The target was a DUF1877 family protein from Verrucomicrobiaceae, possibly a single domain of it. Its site comprised exposed β-strands and the loops and helices around them.

Target sequence: MLFPEDDTEFEAGRYLDIDKSWQIIHFLLTGDALDGDEPLCNAVMGGTEIGDVEVVYGPARFLLPEQVVEVATALTSISEDELWNRFDIEAARKAEIYPQGWTGSETDRSYVLNHFKCLKTYFVDAANAQEPVILYLS

Starting binder, a 67-residue minibinder: MKSLLEIVLEYLELFRSGDYSEEKIESYKELVENNNASKESREKVLELLDKVEESKYGKAFPVIKIQ

Predicted starting complex, target first:
Amino acid sequence: MLFPEDDTEFEAGRYLDIDKSWQIIHFLLTGDALDGDEPLCNAVMGGTEIGDVEVVYGPARFLLPEQVVEVATALTSISEDELWNRFDIEAARKAEIYPQGWTGSETDRSYVLNHFKCLKTYFVDAANAQEPVILYLS
Amino acid sequence: MKSLLEIVLEYLELFRSGDYSEEKIESYKELVENNNASKESREKVLELLDKVEESKYGKAFPVIKIQ
Repeated sequence: MLFPEDDTEFEAGRYLDIDKSWQIIHFLLTGDALDGDEPLCNAVMGGTEIGDVEVVYGPARFLLPEQVVEVATALTSISEDELWNRFDIEAARKAEIYPQGWTGSETDRSYVLNHFKCLKTYFVDAANAQEPVILYLS
Repeated sequence: MKSLLEIVLEYLELFRSGDYSEEKIESYKELVENNNASKESREKVLELLDKVEESKYGKAFPVIKIQ
């Protein structure tokens, strides 16, 4: 299996699953549901396709180490409070941000920001190691 | 036939595990060159393989998943 379905197969920190937070985080970073300006558009959805488009959100994508550094730098400049201050319930509803039903509750805040912290750490570690990143939406 | 994604993941594993050689690196580049994906896709993946080789990439293999 290229991407493990449970945590028992993937121990060395090689795998980050941000679950259903991927689109709201992308939206808060860029202001766009799927696109946006570099470098922040590359934190979740961007990069270069690995192969030809064959799935709903396209194939897996990669970021070159130089792009990883740019994303990590940009993510580091944004605190959790700054990210969450961008939340606008009507904007998220209008953009139909998956899985919909974002209300801005404390439950939503904790869920989204916990994943954002993990995402930031992951990119910083990859940047420090001068590694590429693979982005995969299933 | 392996997909470009499978080729990339196996290639990255060579460097993570330290199990690489000039011969293995070249064999993976040949797999990309002979893949049935478009020329553009194959060229982009070859650039990735070159960058990985240059960096001697180690532990991270980050993947973001949605549900």

The binder's first and third helices rested against the target's I50, F62 and P132, while its extended C-terminal tail formed backbone hydrogen bonds with the target's L16, I134 and Y136. All structures and effects on binding described here were computed predictions, not measurements. Each trial mutated the reference, meaning the best design so far, and mutations were carried forward only if they improved on it.

Trial 1 changed L to R at position 4, F to K at position 61 and V to I at position 63. On the target, L4 had grazed I50 and G51, F61 had grazed R14 and I134, and V63 had packed against Y15 and paired its backbone with L16. The variant was far inferior by the score. No reliable binding pose emerged. New charges near hydrophobic surface may have been costly, but the mutations could not be judged separately.

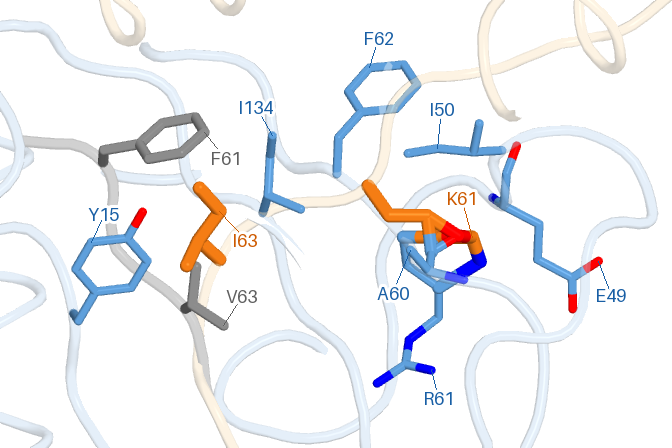
V to I at position 63 and F to K at position 61 near the target's Y15, F62 and I134, with old side chains gray, new ones orange and target residues blue. The close-ups each come from a single predicted structure, whose polar contacts are dashed; the text counts only contacts that most of the models share.

Trial 2 changed L to K at position 4 and R to L at position 16. L4 had lain at the edge of the target's I50 and G51, and R16 against the like-charged target residue R14. Predicted affinity decreased sharply. The binder could not be placed with confidence, despite the removal of an apparent repulsion. Both this trial and the previous one put a positive charge at position 4, which made it a suspect, though it was never tested alone.

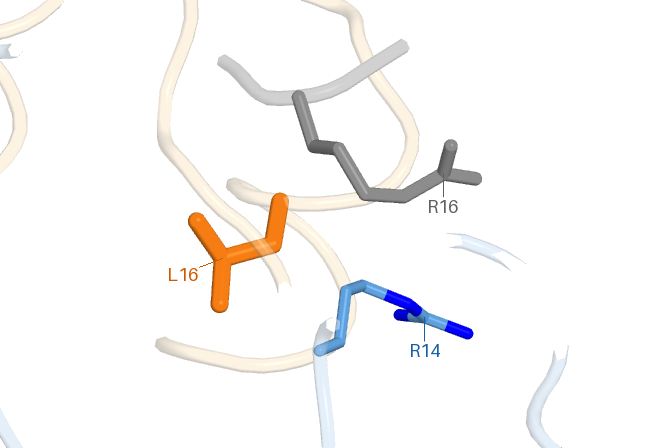
R to L at position 16 beside the target's R14, with the two designs superimposed.

Trial 3 changed K to N at position 44, which had packed against the target's T48 and F62, and F to A at position 61, which had lightly touched its R14 and I134. The pair was computed to be favorable and entered the reference. N44 kept the same partners, and A61 only brushed I134. Shedding a charge beside an aromatic ring or trimming a little-used side chain could each have helped; the contacts did not say which.

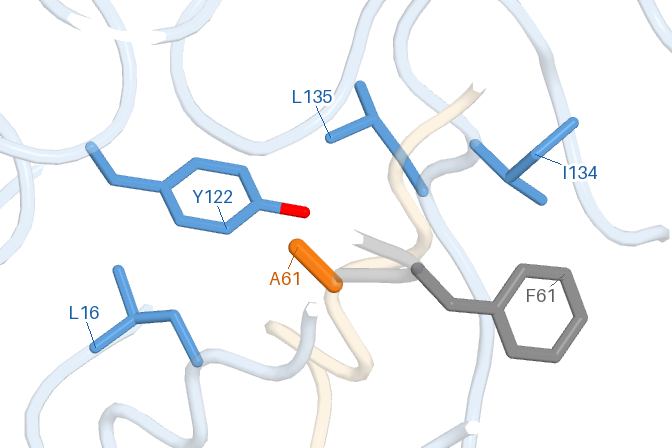
F to A at position 61 near the target's L16, Y122 and I134, with the two designs superimposed.

Trial 4 changed V to W at position 8, where the valine had made slight contact with the target's I50 and I134. This was predicted to destabilize the complex severely. No dependable pose remained. The indole was probably too large for the space between the first helix and the target, so light contact had not implied room to grow.

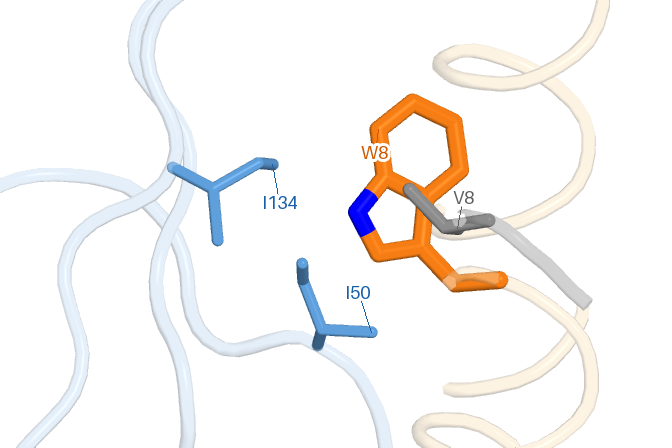
V to W at position 8 near the target's I50 and I134.

Trial 5 changed S to N at position 41 and K to L at position 51. S41 had touched the target's G51 and hydrogen-bonded to its D52; K51 had lain against the target's L64 and P65 and formed a salt bridge with its E66. The modelled interaction got weaker. N41 retained only the G51 contact, L51 merely skimmed L64, and the binder's S38 lost its backbone bond to D52. Either set of lost polar contacts could have been responsible.

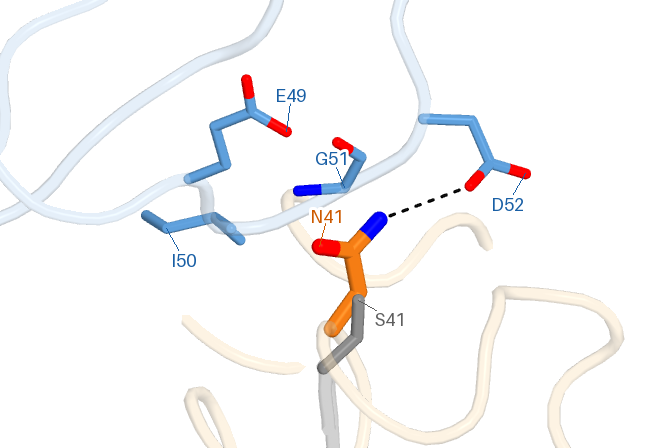
S to N at position 41 beside the target's G51 and D52.

Trial 6 changed V to I at position 52, a third-helix residue just within reach of the target's P132. Predicted affinity increased, and I52 joined the reference. The isoleucine itself still hardly touched P132, but the binder's K51 now packed against that proline and its S55 against the target's E131. The extra methylene may have acted indirectly, by adjusting how the helix sat.

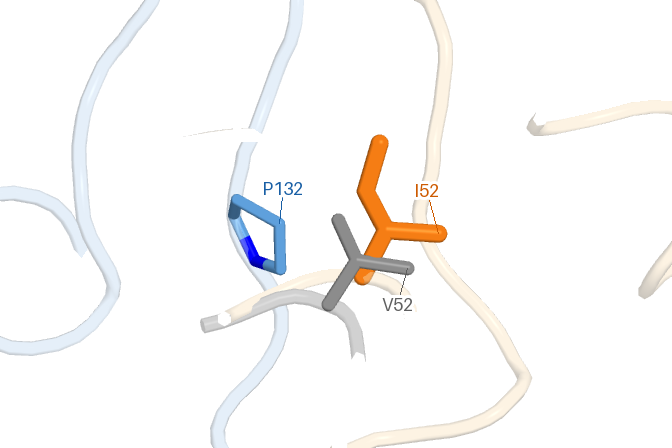
V to I at position 52 near the target's P132.

Trial 7 changed I to Y at position 64 in the tail, where the backbone had paired with the target's Y136. The mutation was computed to be unfavorable. Y64 packed against the target's W22, M45 and L137, but the Y136 pairing disappeared, as did the contact between the binder's K51 and the target's P132. Accommodating the ring seemed to cost more than its hydrophobic contacts returned.

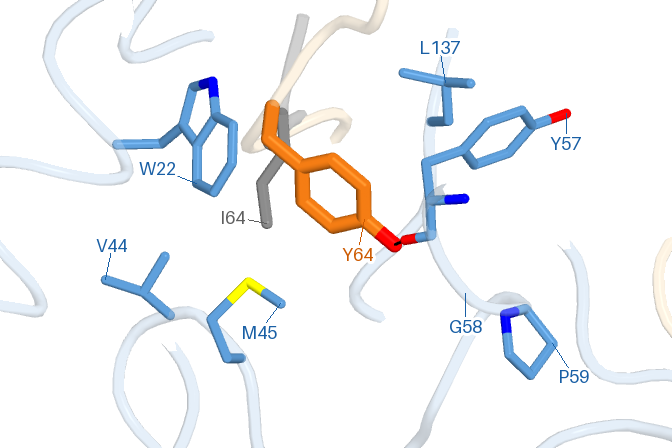
I to Y at position 64 near the target's W22, M45 and L137.

Trial 8 changed R to N at position 16, S to N at position 38 and I to A at position 64. The old residues had respectively formed a salt bridge with the target's E9, hydrogen bonds with its D52 and a backbone pairing with its Y136. The design was inferior by the score. N16 lay against the target's R14, while A64 touched the target's W22 and L137 and paired with its S138. Neither N38 nor the binder's S41 now bonded to D52, a plausible cost, although none of the mutations was isolated.

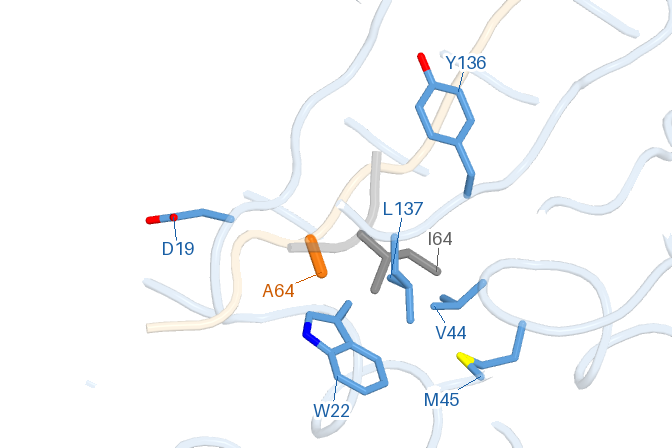
I to A at position 64 near the target's W22, Y136 and L137.

Trial 9 changed E to R at position 13, where the glutamate had sat close to the target's like-charged E9. Predicted affinity was essentially unchanged, so E13 stayed. The arginine only grazed the target's L2 and P4 and made no salt bridge with E9. Charge at this edge of the interface apparently mattered little.

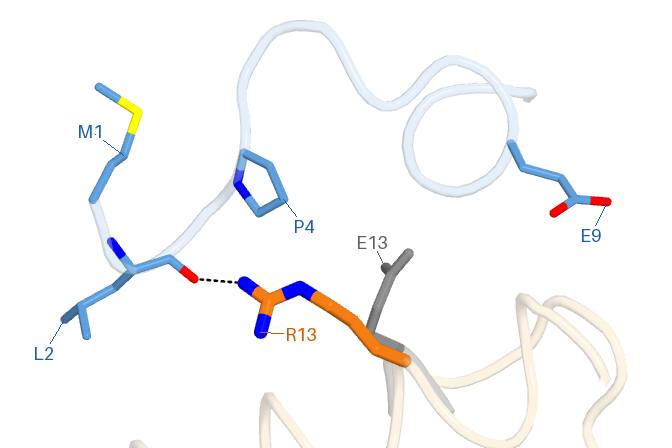
E to R at position 13 near the target's L2, P4 and E9.

Trial 10 changed L to I at position 48, which had packed against the target's F62, P132 and I134. The swap was predicted to destabilize the complex. The binder shifted, and I48 touched the target's T48 and F62 but no longer P132 or I134. Isoleucine branches closer to the backbone than leucine and probably could not span the same hydrophobic patch.

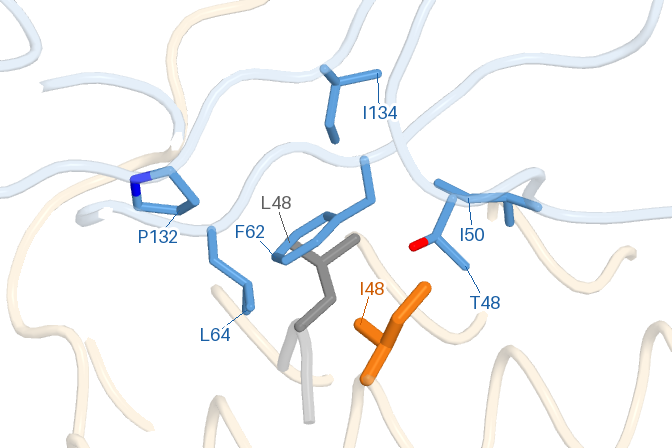
L to I at position 48 near the target's T48, F62, P132 and I134.

Trial 11 changed K to A at position 51, Y to S at position 57 and P to D at position 62. K51 had rested on the target's P65 and P132, Y57 had had no consistent partner, and P62 had loosely touched the target's L16, Y122, V133 and I134. The modelled interaction got stronger, and all three were carried forward. A51 kept both proline contacts, and S57 hydrogen-bonded to the target's E131. The tail slid along the target's strand: the binder's A61 paired with Y136, while D62 paired with L16 and bonded to S138, despite lying near the target's D17. Unlike proline, aspartate has a backbone NH to donate, which may have permitted this register, but the gain could not be assigned to one mutation.

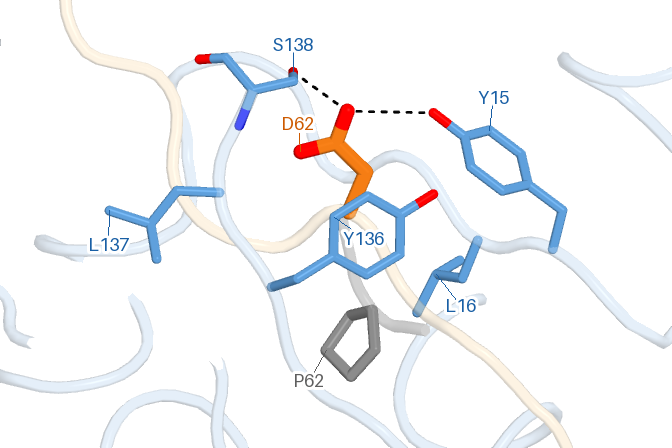
P to D at position 62 near the target's L16, Y136 and S138, with the two designs superimposed.

Trial 12 changed L to Y at position 12, a first-helix residue that had packed against the target's I134. The result was inferior by the score. Y12 found no lasting contact, the binder moved, and its V8 also left I134. A larger, more polar side chain appeared to fit this hydrophobic spot poorly.

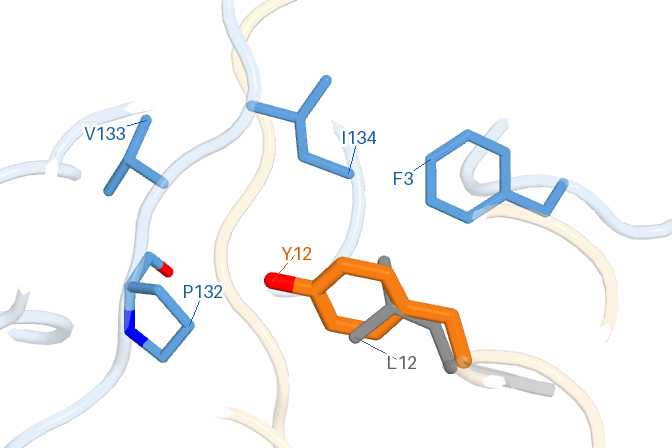
L to Y at position 12 near the target's F3 and I134.

Trial 13 changed D to Y at position 62, where the aspartate had bonded to the target's L16 and S138 and packed against its Y136. The modelled interaction was about as strong as before, and D62 remained. The pose shifted so that Y62 lay against the target's Y122, D125, A126 and E131 and paired with its P132 and I134. The tail seemed to have an alternative register of similar value.

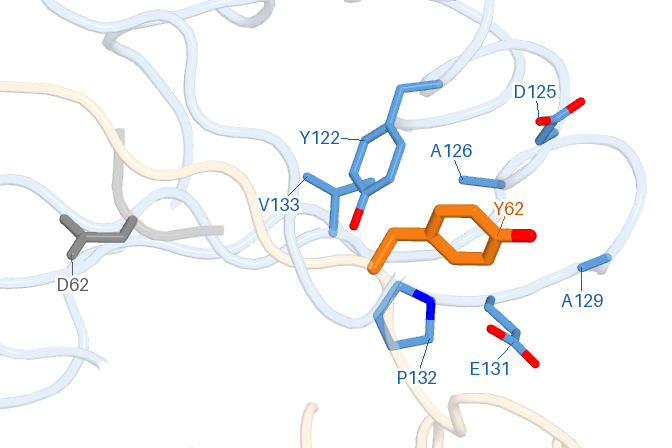
D to Y at position 62 near the target's Y122, D125, A126 and E131, with the two designs superimposed.

Trial 14 changed D to P at position 62, restoring the starting residue in place of the one bonded to the target's L16 and S138. The variant was comparable by the score and was not adopted. In a shifted pose, P62 packed against the target's Y122, A126, E131 and V133 and paired with its I134. Since reversion cost nothing evident, the gain in trial 11 probably owed more to position 51, position 57 or both.

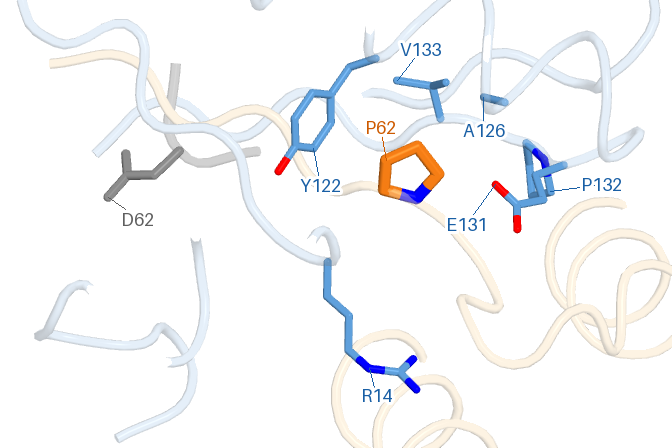
D to P at position 62 near the target's Y122, A126 and V133, with the two designs superimposed.

Trial 15 changed L to Q at position 12, which had contacted the target's I134, and A to L at position 51, which had contacted its P65 and P132. Predicted affinity decreased. Q12 only skimmed I134, and L51 kept P65 but lost P132. Both positions had now fared poorly with two sets of mutations, consistent with a preference for leucine at 12 but not at 51, though their shares here were unresolved.

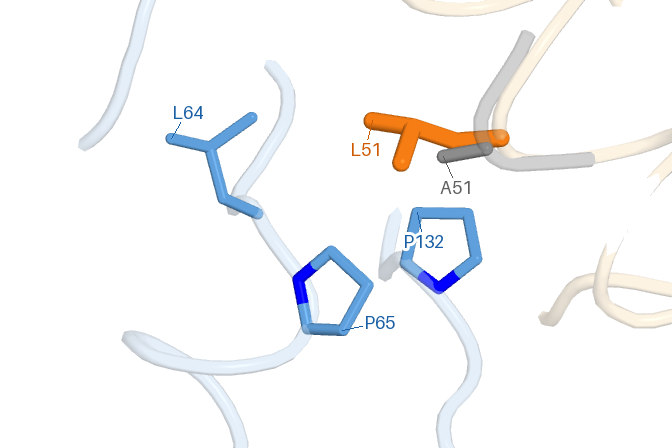
A to L at position 51 near the target's L64, P65 and P132.

Trial 16 changed S to Y at position 57 and I to F at position 64. S57 had hydrogen-bonded to the target's E131, and I64 had packed against its W22, M45 and L137 while pairing with S138. The combination was computed to be unfavorable. The binder's Y57 traded E131 for the target's R14, whereas F64 kept all the isoleucine's partners. The lost hydrogen bond was one possible cause, but trial 7 also cast doubt on an aromatic at 64.

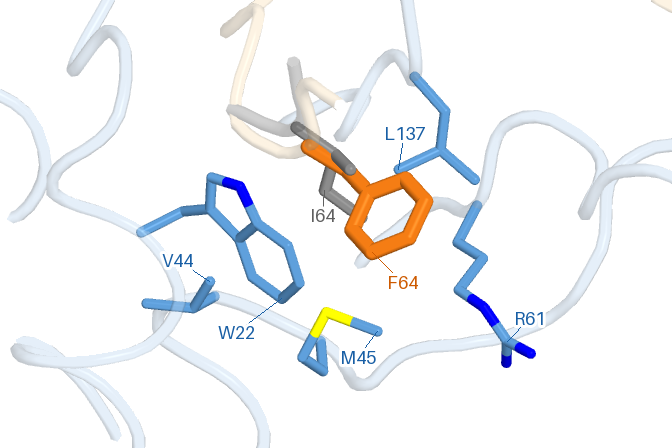
I to F at position 64 near the target's W22, M45 and L137.

Trial 17 changed L to A at position 5 and S to D at position 41. L5 had packed against the target's I50 and A60, and S41 had hydrogen-bonded to its G51 backbone and D52. Together the mutations were predicted to destabilize the complex. A5 scarcely reached I50. D41 bonded to the backbone of D52 but placed like charges together, and the binder's S38 lost its bonds to D52. Reduced packing and repulsion may both have contributed.

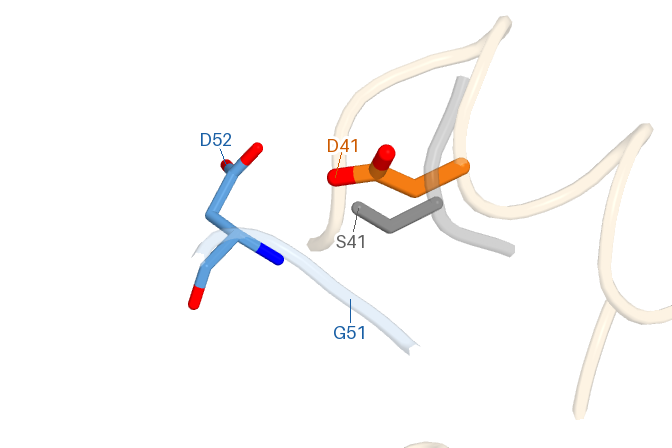
S to D at position 41 beside the target's G51 and D52.

The best design overall came from trial 11. It carried N44, A51, I52, S57, A61 and D62, was far superior to the start by the score, and had a confidently predicted interface.

Final sequence: MKSLLEIVLEYLELFRSGDYSEEKIESYKELVENNNASKESRENVLELLDAIEESKSGKAADVIKIQ

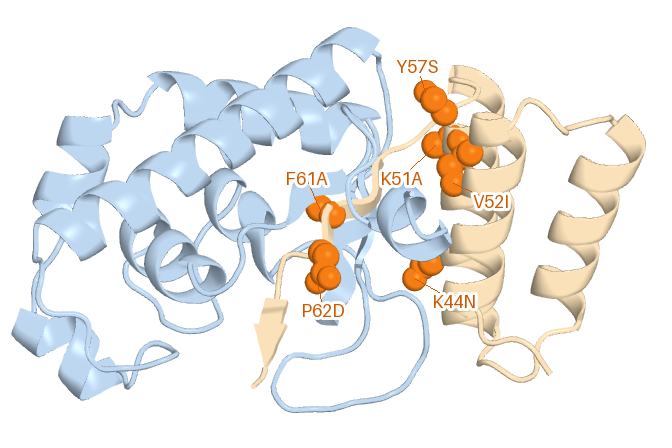
The final complex, with the target pale blue, the binder pale orange and side chains that differ from the start shown as orange spheres.

The predictions favored a binder that paired its tail with the target's strands at L16 and I134 to S138 while covering the adjacent hydrophobic surface with aliphatic side chains. The best-supported binder residues were V8 and L12 against the target's I134, L48 across its F62, P132 and I134, I52 near its P132, and I64 against its W22, M45 and L137. Evidence from combined mutations also favored L5 on the target's I50, N44 beside its F62, alanines at 51 and 61, serines at 38 and 41 for its D52, and serine at 57 for its E131. Positions 13 and 62 tolerated the changes tried. The predictions argued against aromatics at binder positions 8, 12 and 64 and isoleucine at 48, and, less conclusively, against positive charge at 4, leucine at 51 and an acid facing the target's D52.